# Fitting a nanobody to a helix and a strand edge on an EthD domain

A strand edge offers backbone groups that need precisely aligned hydrogen-bond partners, while a helix offers side chains that must be matched in shape and polarity. This site, on an EthD domain-containing protein from Pseudomonadota, asks a nanobody to handle both at once, along with a glutamate beside a largely nonpolar patch. All structures and binding changes described here come from computational prediction, and none has been measured in the lab.

Target sequence: MPVSLQVAYPTRDDTTFDYDYYLTTHMGLVAEHMGPHIQNTVVTKGLAGGPDTPPPFHAIATIVFADQNAMNAAMKASGPVVSDIPNFYNSAPQMLIGEVVG

Starting nanobody: EVQLVESGGGVVQPGGSLRLSCAASGFTISSANMYWYRQAAGIERELIASIKKSGRIDYADSVKGRFTISRDNSENTMYLQMNSLRAEDTGLYYCVKLVIDNRGGETYTMYKHWGQGTLVTVSS

Modelled complex:
């Protein structure tokens, strides 16, 4: 069964997020190190949390894997990707591991 | 349009060798992350070798030391040299490109584009 990893980058008063670096350099590292194991990805830039409401997240990446073994292999290879996070985001991301049900 | 055309499959005896080719069009092969997968009947596809845009190469343990991935940028072609073939290497071998769909150099989606496959049969 397909499984997923979602990585969310919360917005707070003192957070900064370098979108250009993230969408080019960081995602290049994702492609290089985790790409062999990824089924597909979607990255969403935070626009709003509703009318006149700032976005609660700078960005959310959803990474889909064909099965648990693929996700395990990707996570094993993810060291360089995780280490790169401070280069674009000055806080800790939130993560969700899930099963694709729809 | 991205196209990947595999060739070089065939019937070979155990211990033999084959060289698979993957001719690419619609993109420059050196600018992409490329993979070889194989699939035996009734089994899920197995990632066996990769060559990244950076030039980094990785192999599955099942083929390490026996298979060699390479590319020839002048021919826009990726290769898989398969030596010391075993019965368990029998299967359909796929050339695969990681597609990155981005706007202005940004990455928005990633997904895999698959060739048609070339059949390798190792029989005693």
């Amino acid at each position: 069964m397909p499984v997923s990893l979602q990585v969310a980058y919360p917005t707070r008063d003192d957070t900064t997020f370098d979108y250009d670096y993230y969408l080019t350099t960081h995602m290049g590292l994702v492609a290089e190190h985790m790409g062999p194991h990824i089924q597909n990805t979607v990255v969403t830039k935070g626009l709003a949390g509703g009318p006149d409401t700032p976005p609660p997240f700078h960005a959310i990446a959803t990474i889909v894997f064909a099965d648990q073994n693929a996700m395990n292999a990707a996570m094993k290879a993810s060291g360089p990707v995780v280490s790169d996070i401070p280069n674009f985001y000055n806080s800790a991301p939130q993560m969700l591991i899930g099963e694709v049900v729809g | 349009e991205v196209q990947l055309v595999e060739s070089g499959g065939g019937v070979v005896q155990p211990g033999g060798s084959l060289r698979l080719s993957c001719a690419a069009s619609g993109f420059t092969i050196s600018s992409a992350n490329m993979y070889w997968y194989r699939q035996a009947a009734g089994i899920e596809r197995e990632l066996i070798a990769s060559i990244k845009k950076s030039g980094r190469i990785d192999y599955a343990d099942s083929v390490k030391g026996r298979f060699t991935i390479s590319r020839d940028n002048s021919e826009n072609t990726m290769y898989l040299q398969m030596n010391s073939l075993r019965a368990e290497d029998t299967g359909l071998y796929y050339c695969v490109k990681l597609v990155i769909d981005n706007r202005g150099g940004e990455t928005y989606t990633m997904y895999k584009h698959w060739g048609q496959g070339t059949l390798v049969t190792v029989s005693s």

Residues are numbered sequentially along each chain, without an antibody numbering scheme. In the starting model, the binder's CDR3 loop runs along the strand, its Tyr108 and Met110 pairing backbone to backbone with target Val43 and Thr41. Binder Tyr35, Tyr37, Leu47 and Lys112 gather around target Pro36, while Lys52 and Ser54 of CDR2 meet target Glu32. Each mutation is made in the binder, on the best design so far, called the incumbent.

## Asn33Tyr

Asn33, in CDR1, only grazes Ala31 and Glu32 on the target helix. With tyrosine here, the variant comes out ahead in the prediction and becomes the incumbent.

Tyr33 lies against both residues and hydrogen-bonds to Glu32, while binder Lys52 gains a hydrogen bond to that glutamate's backbone. The benefit may come from this joint arrangement, and so need not belong to the ring alone.

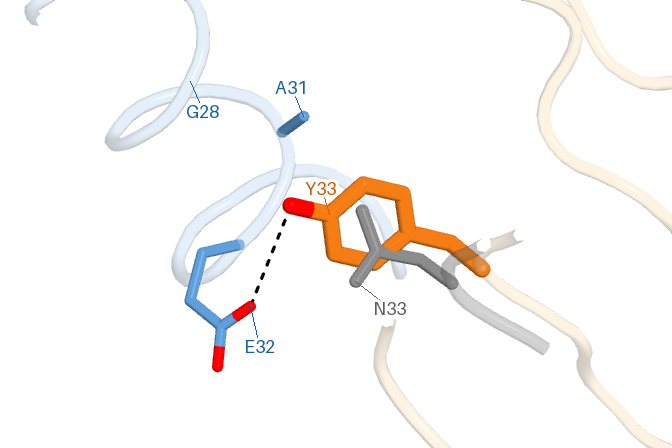
Asn33Tyr is shown with the old side chain in gray, the new one in orange, and target Gly28, Ala31 and Glu32 in blue. These views use one predicted model apiece and draw its polar contacts as dashes; some don't hold up in repeat predictions, and the text doesn't count them.

## Tyr35Thr

Tyr35 of CDR1 rests against target Pro36, and this mutation trades it for a short, branched threonine. The modelled interaction gets much weaker, so tyrosine stays.

The variant has no reliable docked arrangement. Aromatic rings pack well against proline, and threonine probably cannot supply that surface.

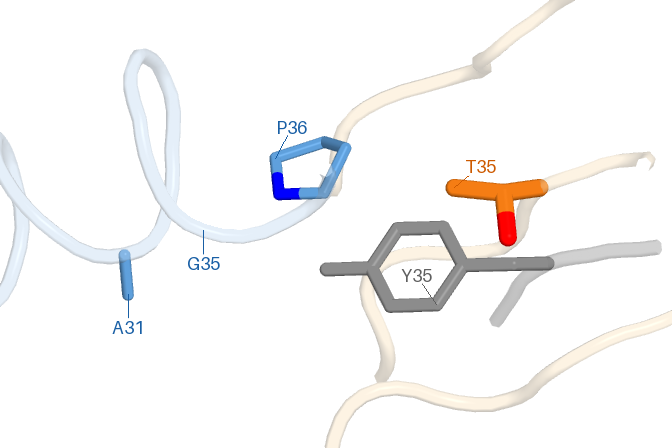
Tyr35Thr is shown beside target Ala31, Gly35 and Pro36.

## Tyr111Asn

In CDR3, Tyr111 leans on Asn40 of the target strand. Changing it to asparagine is predicted to be harmless but brings no gain, and the incumbent stands.

Asn111 just brushes target Gln39 and Asn40. Binder Lys52 loses its bond to the backbone of target Glu32, and binder Met110 loses one bond to target Thr41. Both these bonds and the ring's packing appear dispensable here.

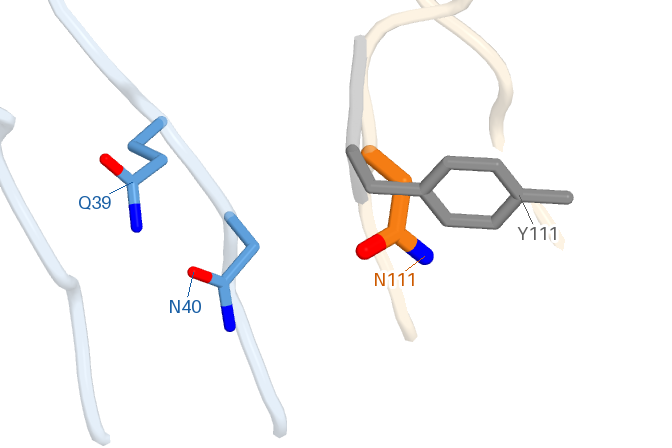
Tyr111Asn is shown with target Gln39 and Asn40.

## Met110Phe

Met110 of CDR3 reaches between helix and strand to touch target Met27, Val30, Ala31 and Thr41. The phenylalanine variant scores below the incumbent and is set aside.

Phe110 keeps the same neighbours and backbone bonds, although binder Lys52 loses its bond to the backbone of target Glu32. The contacts alone do not explain the drop. A rigid ring may simply fit this space less comfortably than a flexible methionine.

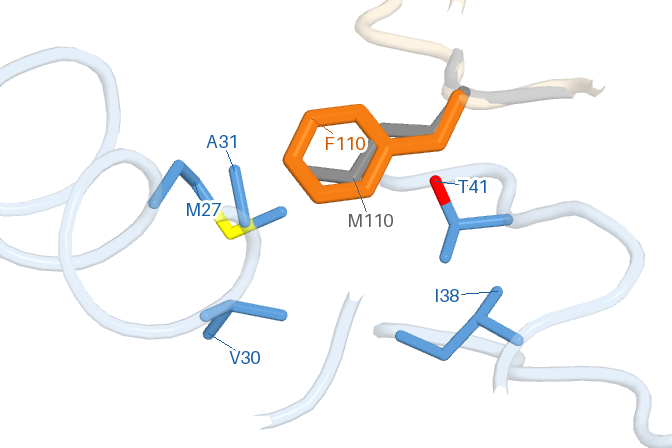
Met110Phe is shown among target Met27, Val30, Ala31, Ile38 and Thr41.

## Thr107Ile

Thr107 of CDR3 makes only glancing contact with target Val43 and Thr44. Isoleucine leaves the prediction about level and is not adopted.

The modelled loop nevertheless shifts. Ile107 forms a backbone hydrogen bond with target Leu23 and packs against target Met27. Binder Glu106 gives up its backbone pairing with target Lys45 and settles on Leu23, near the like charge of target Asp20. Binder Tyr108 and Thr109 lose their packing against target Met27 and Val42, respectively. The gains and losses seem to cancel.

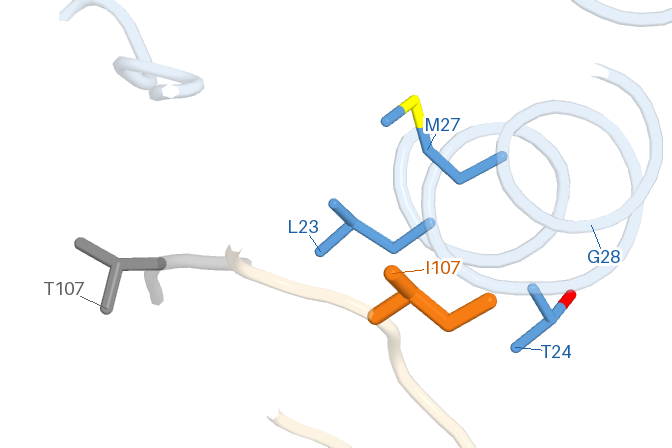
Thr107Ile is shown near target Leu23, Thr24, Met27 and Gly28, with the old binder laid onto the new pose.

## Tyr35Gly

Glycine removes the whole side chain with which binder Tyr35 meets target Pro36. This is predicted to diminish binding sharply, and the incumbent is kept.

As with threonine, no trustworthy pose emerges. The shared loss is the ring, which suggests that it anchors the binder at the proline, though it may also support the nanobody's own fold.

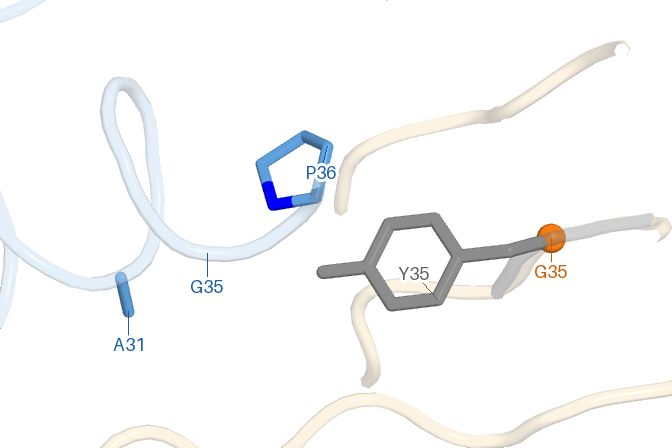
Tyr35Gly is shown by target Ala31, Gly35 and Pro36, with the variant laid onto the earlier design's pose.

## Gly105Ala

Gly105 in CDR3 scarcely reaches target Leu23, and alanine adds a single methyl group. The variant comes out behind in the prediction, so glycine remains.

Ala105 has no persistent target contact, and binder Met110 loses one hydrogen bond to target Thr41. Glycine permits backbone angles that alanine resists, so the cost may lie in the loop's shape.

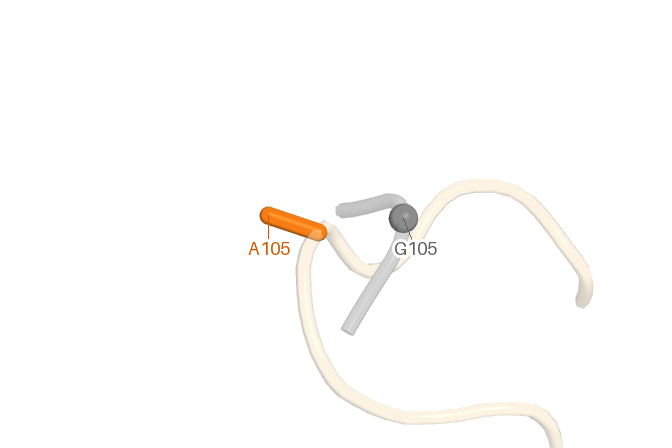
Gly105Ala is shown with no target residue close enough to draw.

## Lys53Asn

Lys53 sits in CDR2 without any lasting contact with the target. Replacing it with asparagine is predicted to be harmful, and the mutation is dropped.

Asn53 makes marginal contact with target Glu32, which does little to explain the result. One possibility is that the lysine's positive charge attracts that glutamate from a distance.

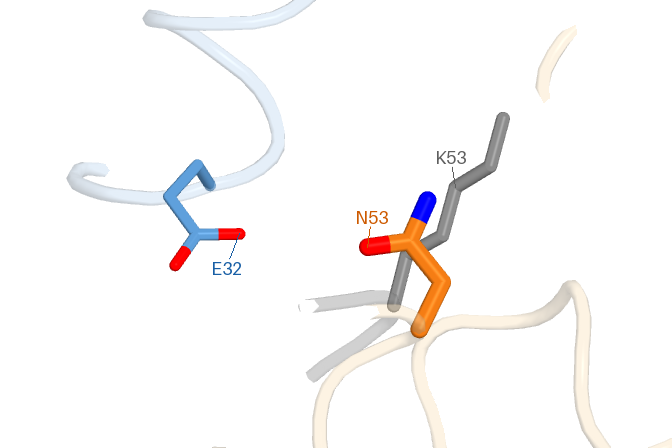
Lys53Asn is shown near target Glu32.

## Asn102Leu

Asn102 of CDR3 lies at the fringe of the site, just within reach of target Leu23. The leucine variant scores about the same as the incumbent, which stays.

Leu102 finds no steady partner on the target. A hydrophobic side chain presumably earns nothing unless it has a surface to bury against.

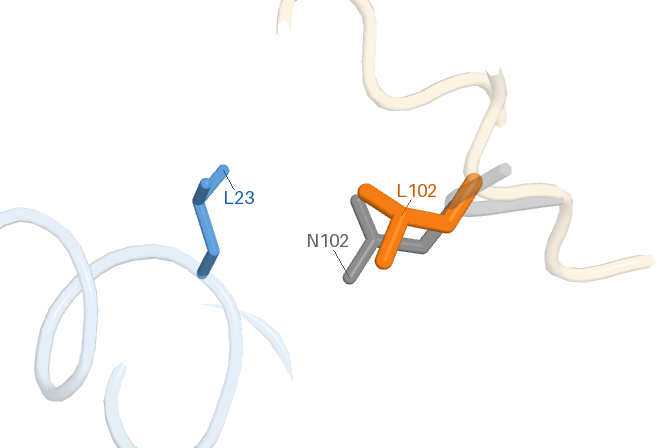
Asn102Leu is shown with target Leu23.

## Ser50Asn

Ser50 of CDR2 has no consistent target contact, and asparagine is a somewhat longer polar residue. The modelled interaction is essentially unchanged, and serine is retained.

Asn50 reaches target Pro36, and binder Tyr35 now touches target Gly35, but binder Lys52 loses its bond to the backbone of target Glu32. The exchange looks roughly even.

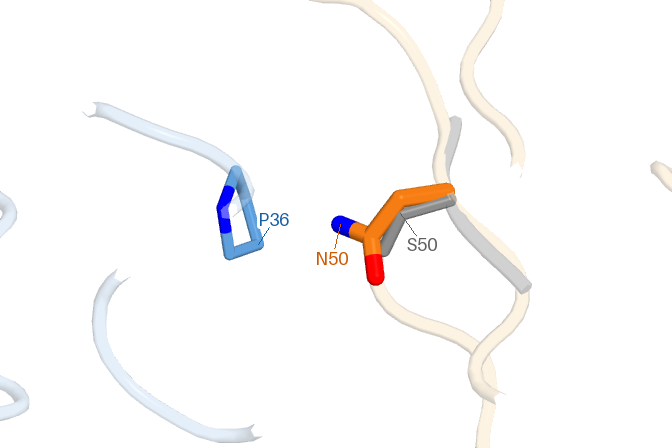
Ser50Asn is shown next to target Pro36.

## Lys52Thr

Lys52 of CDR2 lies along target Glu32 and hydrogen-bonds to its backbone. Threonine, shorter and uncharged, is predicted to boost binding, making Asn33Tyr + Lys52Thr the incumbent.

Thr52 both packs against Glu32 and hydrogen-bonds to it, and binder Ser50 comes into contact with target Pro36. Binder Tyr33 loses its bond to Glu32, and binder Met110 loses one to target Thr41. A compact hydroxyl-bearing residue may let CDR2 seat better than a long lysine does, even opposite an acid.

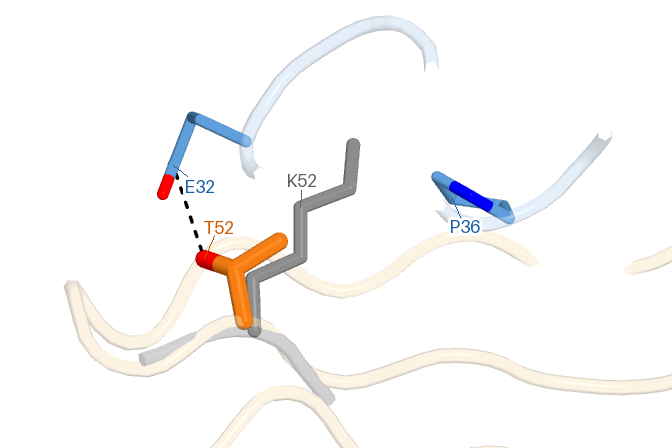
Lys52Thr is shown with target Glu32 and Pro36.

## Tyr33Asp

Binder Tyr33 still covers target Ala31 and Glu32, and aspartate replaces its ring with a negative charge. The mutation is predicted to be neutral and is not carried forward.

Asp33 sits near the like charge of Glu32. Binder Met110 loses touch with target Met27 and Val30, while binder Tyr108 gains packing against target Val43. With Thr52 present, the ring seems unnecessary, and any advantage of a smaller residue may be offset by repulsion.

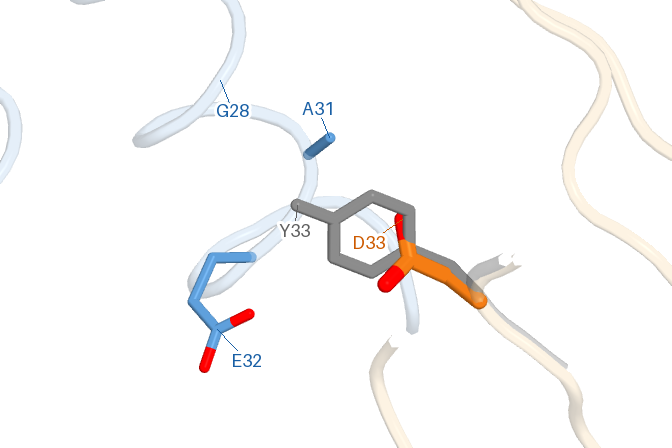
Tyr33Asp is shown facing target Gly28, Ala31 and Glu32.

## Met110Ile

In the incumbent, binder Met110 contacts target Met27, Val30, Ala31 and Thr41. With isoleucine, similar in size but branched, the modelled interaction gets weaker, so methionine stays.

Ile110 holds Thr41 and adds a backbone hydrogen bond to it, but loses the helix. Elsewhere, binder Tyr33 regains its bond to target Glu32, and binder Leu98 touches target Gly35. Taken with phenylalanine, this suggests that the position needs an adaptable shape as well as hydrophobicity.

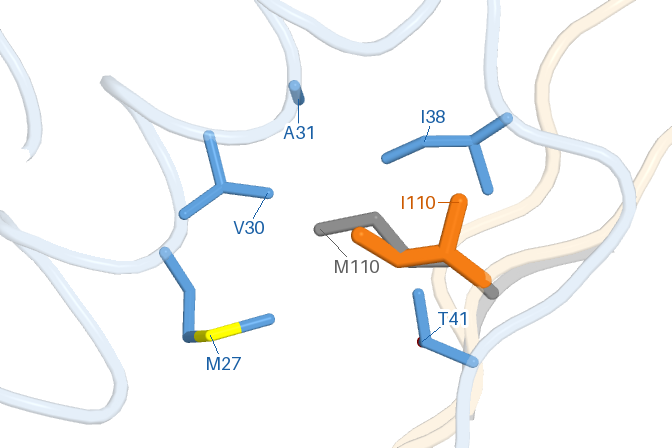
Met110Ile is shown amid target Met27, Val30, Ala31, Ile38 and Thr41.

## Thr107Ile revisited

Binder Thr107, lightly touching target Val43 and Thr44, is again changed to isoleucine, now with Thr52 present. The variant scores level with the incumbent and is not kept.

Ile107 again bonds to the backbone of target Leu23 and meets target Met27, while binder Glu106 moves toward target Leu23 and Asp20. Contacts with target Lys45 and Val42 are lost, and binder Tyr33 recovers its bond to target Glu32. Trading strand contacts for helix contacts appears neutral in both backgrounds.

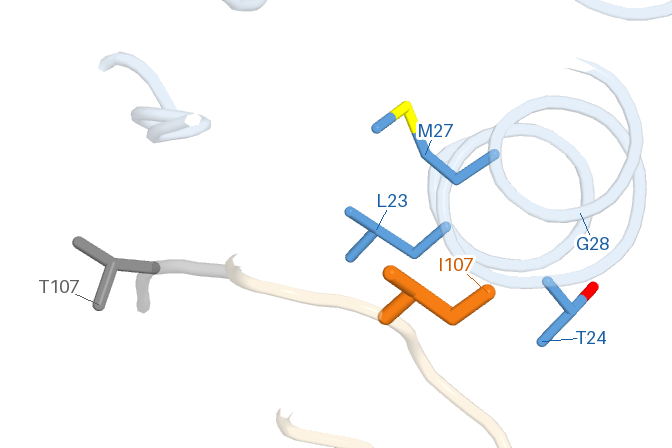
Thr107Ile is shown with target Leu23, Thr24, Met27 and Gly28, the old binder superimposed on the new pose.

## Met110Trp

Tryptophan places a double ring where binder Met110 nestles among target Met27, Val30, Ala31 and Thr41. The variant comes out far behind in the prediction and is discarded.

It cannot be placed on the target with confidence. The indole is probably too bulky and rigid for this space, and could disturb the adjacent strand pairing.

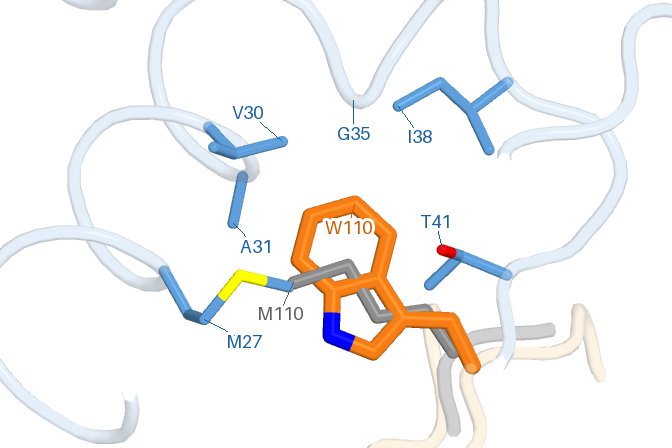
Met110Trp is shown with target Met27, Val30, Ala31, Gly35, Ile38 and Thr41.

## Tyr33Ser

Serine strips away the ring that binder Tyr33 lays on target Ala31 and Glu32. This variant scores above the incumbent and replaces it.

Ser33 only skims Ala31. As with aspartate, binder Tyr108 gains packing against target Val43, and binder Met110 leaves target Met27 and Val30. Binder Thr109 also loses target Val42. These contacts do not readily explain a gain. Perhaps, once Thr52 holds the glutamate, a small residue lets the binder settle better, and serine allows this without aspartate's repulsion.

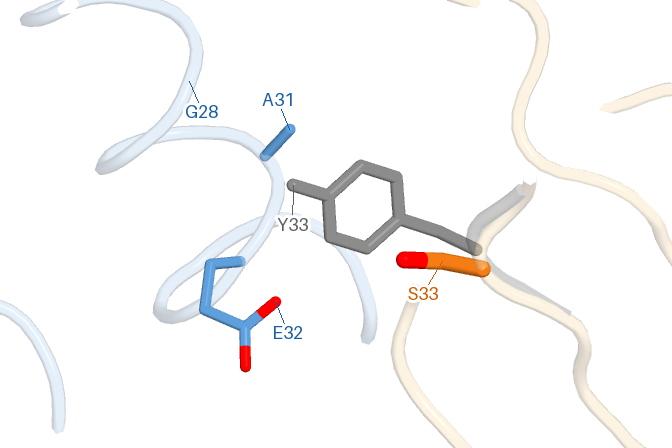
Tyr33Ser is shown beside target Gly28, Ala31 and Glu32.

## Arg56His

Arg56 of CDR2 forms a salt bridge with target Glu32 and hydrogen-bonds to its backbone. Histidine makes little difference to predicted binding, and arginine is retained.

His56 keeps only a faint contact with the glutamate. The salt bridge may be worth little overall, since charged groups give up favorable interactions with water in order to pair.

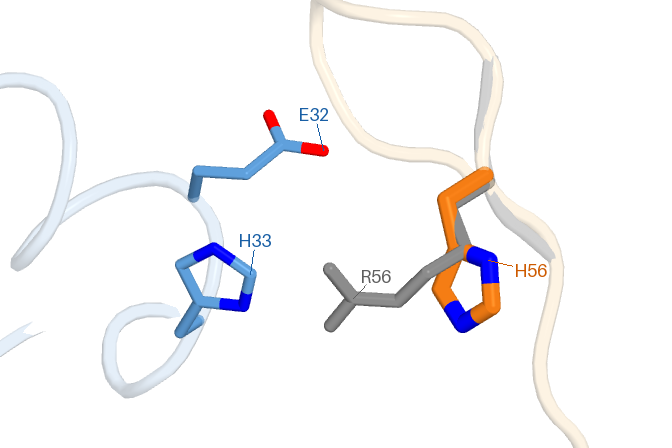
Arg56His is shown with target Glu32 and His33.

## Asn33Ser + Lys52Thr

The best design overall carries Asn33Ser + Lys52Thr, with position 33 having passed through tyrosine. It scores far above the starting nanobody, and its interface is predicted with confidence.

Final sequence: EVQLVESGGGVVQPGGSLRLSCAASGFTISSASMYWYRQAAGIERELIASITKSGRIDYADSVKGRFTISRDNSENTMYLQMNSLRAEDTGLYYCVKLVIDNRGGETYTMYKHWGQGTLVTVSS

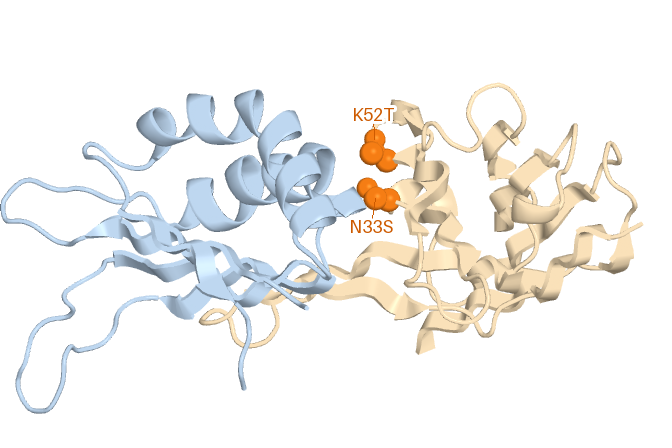
The whole final complex is shown with the target in pale blue, the binder in pale orange, and side chains that differ from the start as orange spheres.

The predictions favor a binder that encloses target Pro36. Binder Tyr35, Leu47 and Ser50 pack around it, while Tyr37 and Lys112 hydrogen-bond to the backbone there. Position 35 appears to need its large aromatic side chain, as both small replacements are strongly disfavored.

Along the strand, the favored design pairs binder Tyr108 and Met110 with target Val43 and Thr41, while Leu98 and Met110 of the binder rest on target Ala31. Flexible, unbranched methionine is preferred at 110 over isoleucine, phenylalanine and especially tryptophan. Around target Glu32, the predictions favor compact polar residues on the binder: threonine at 52, alongside the original Ser54, and in that setting serine at 33. The salt bridge from binder Arg56 seems optional.

The predictions also favor keeping binder Gly105 and Lys53, although they hardly contact the target, and they give no reward for extra hydrophobicity at binder positions 102 or 107.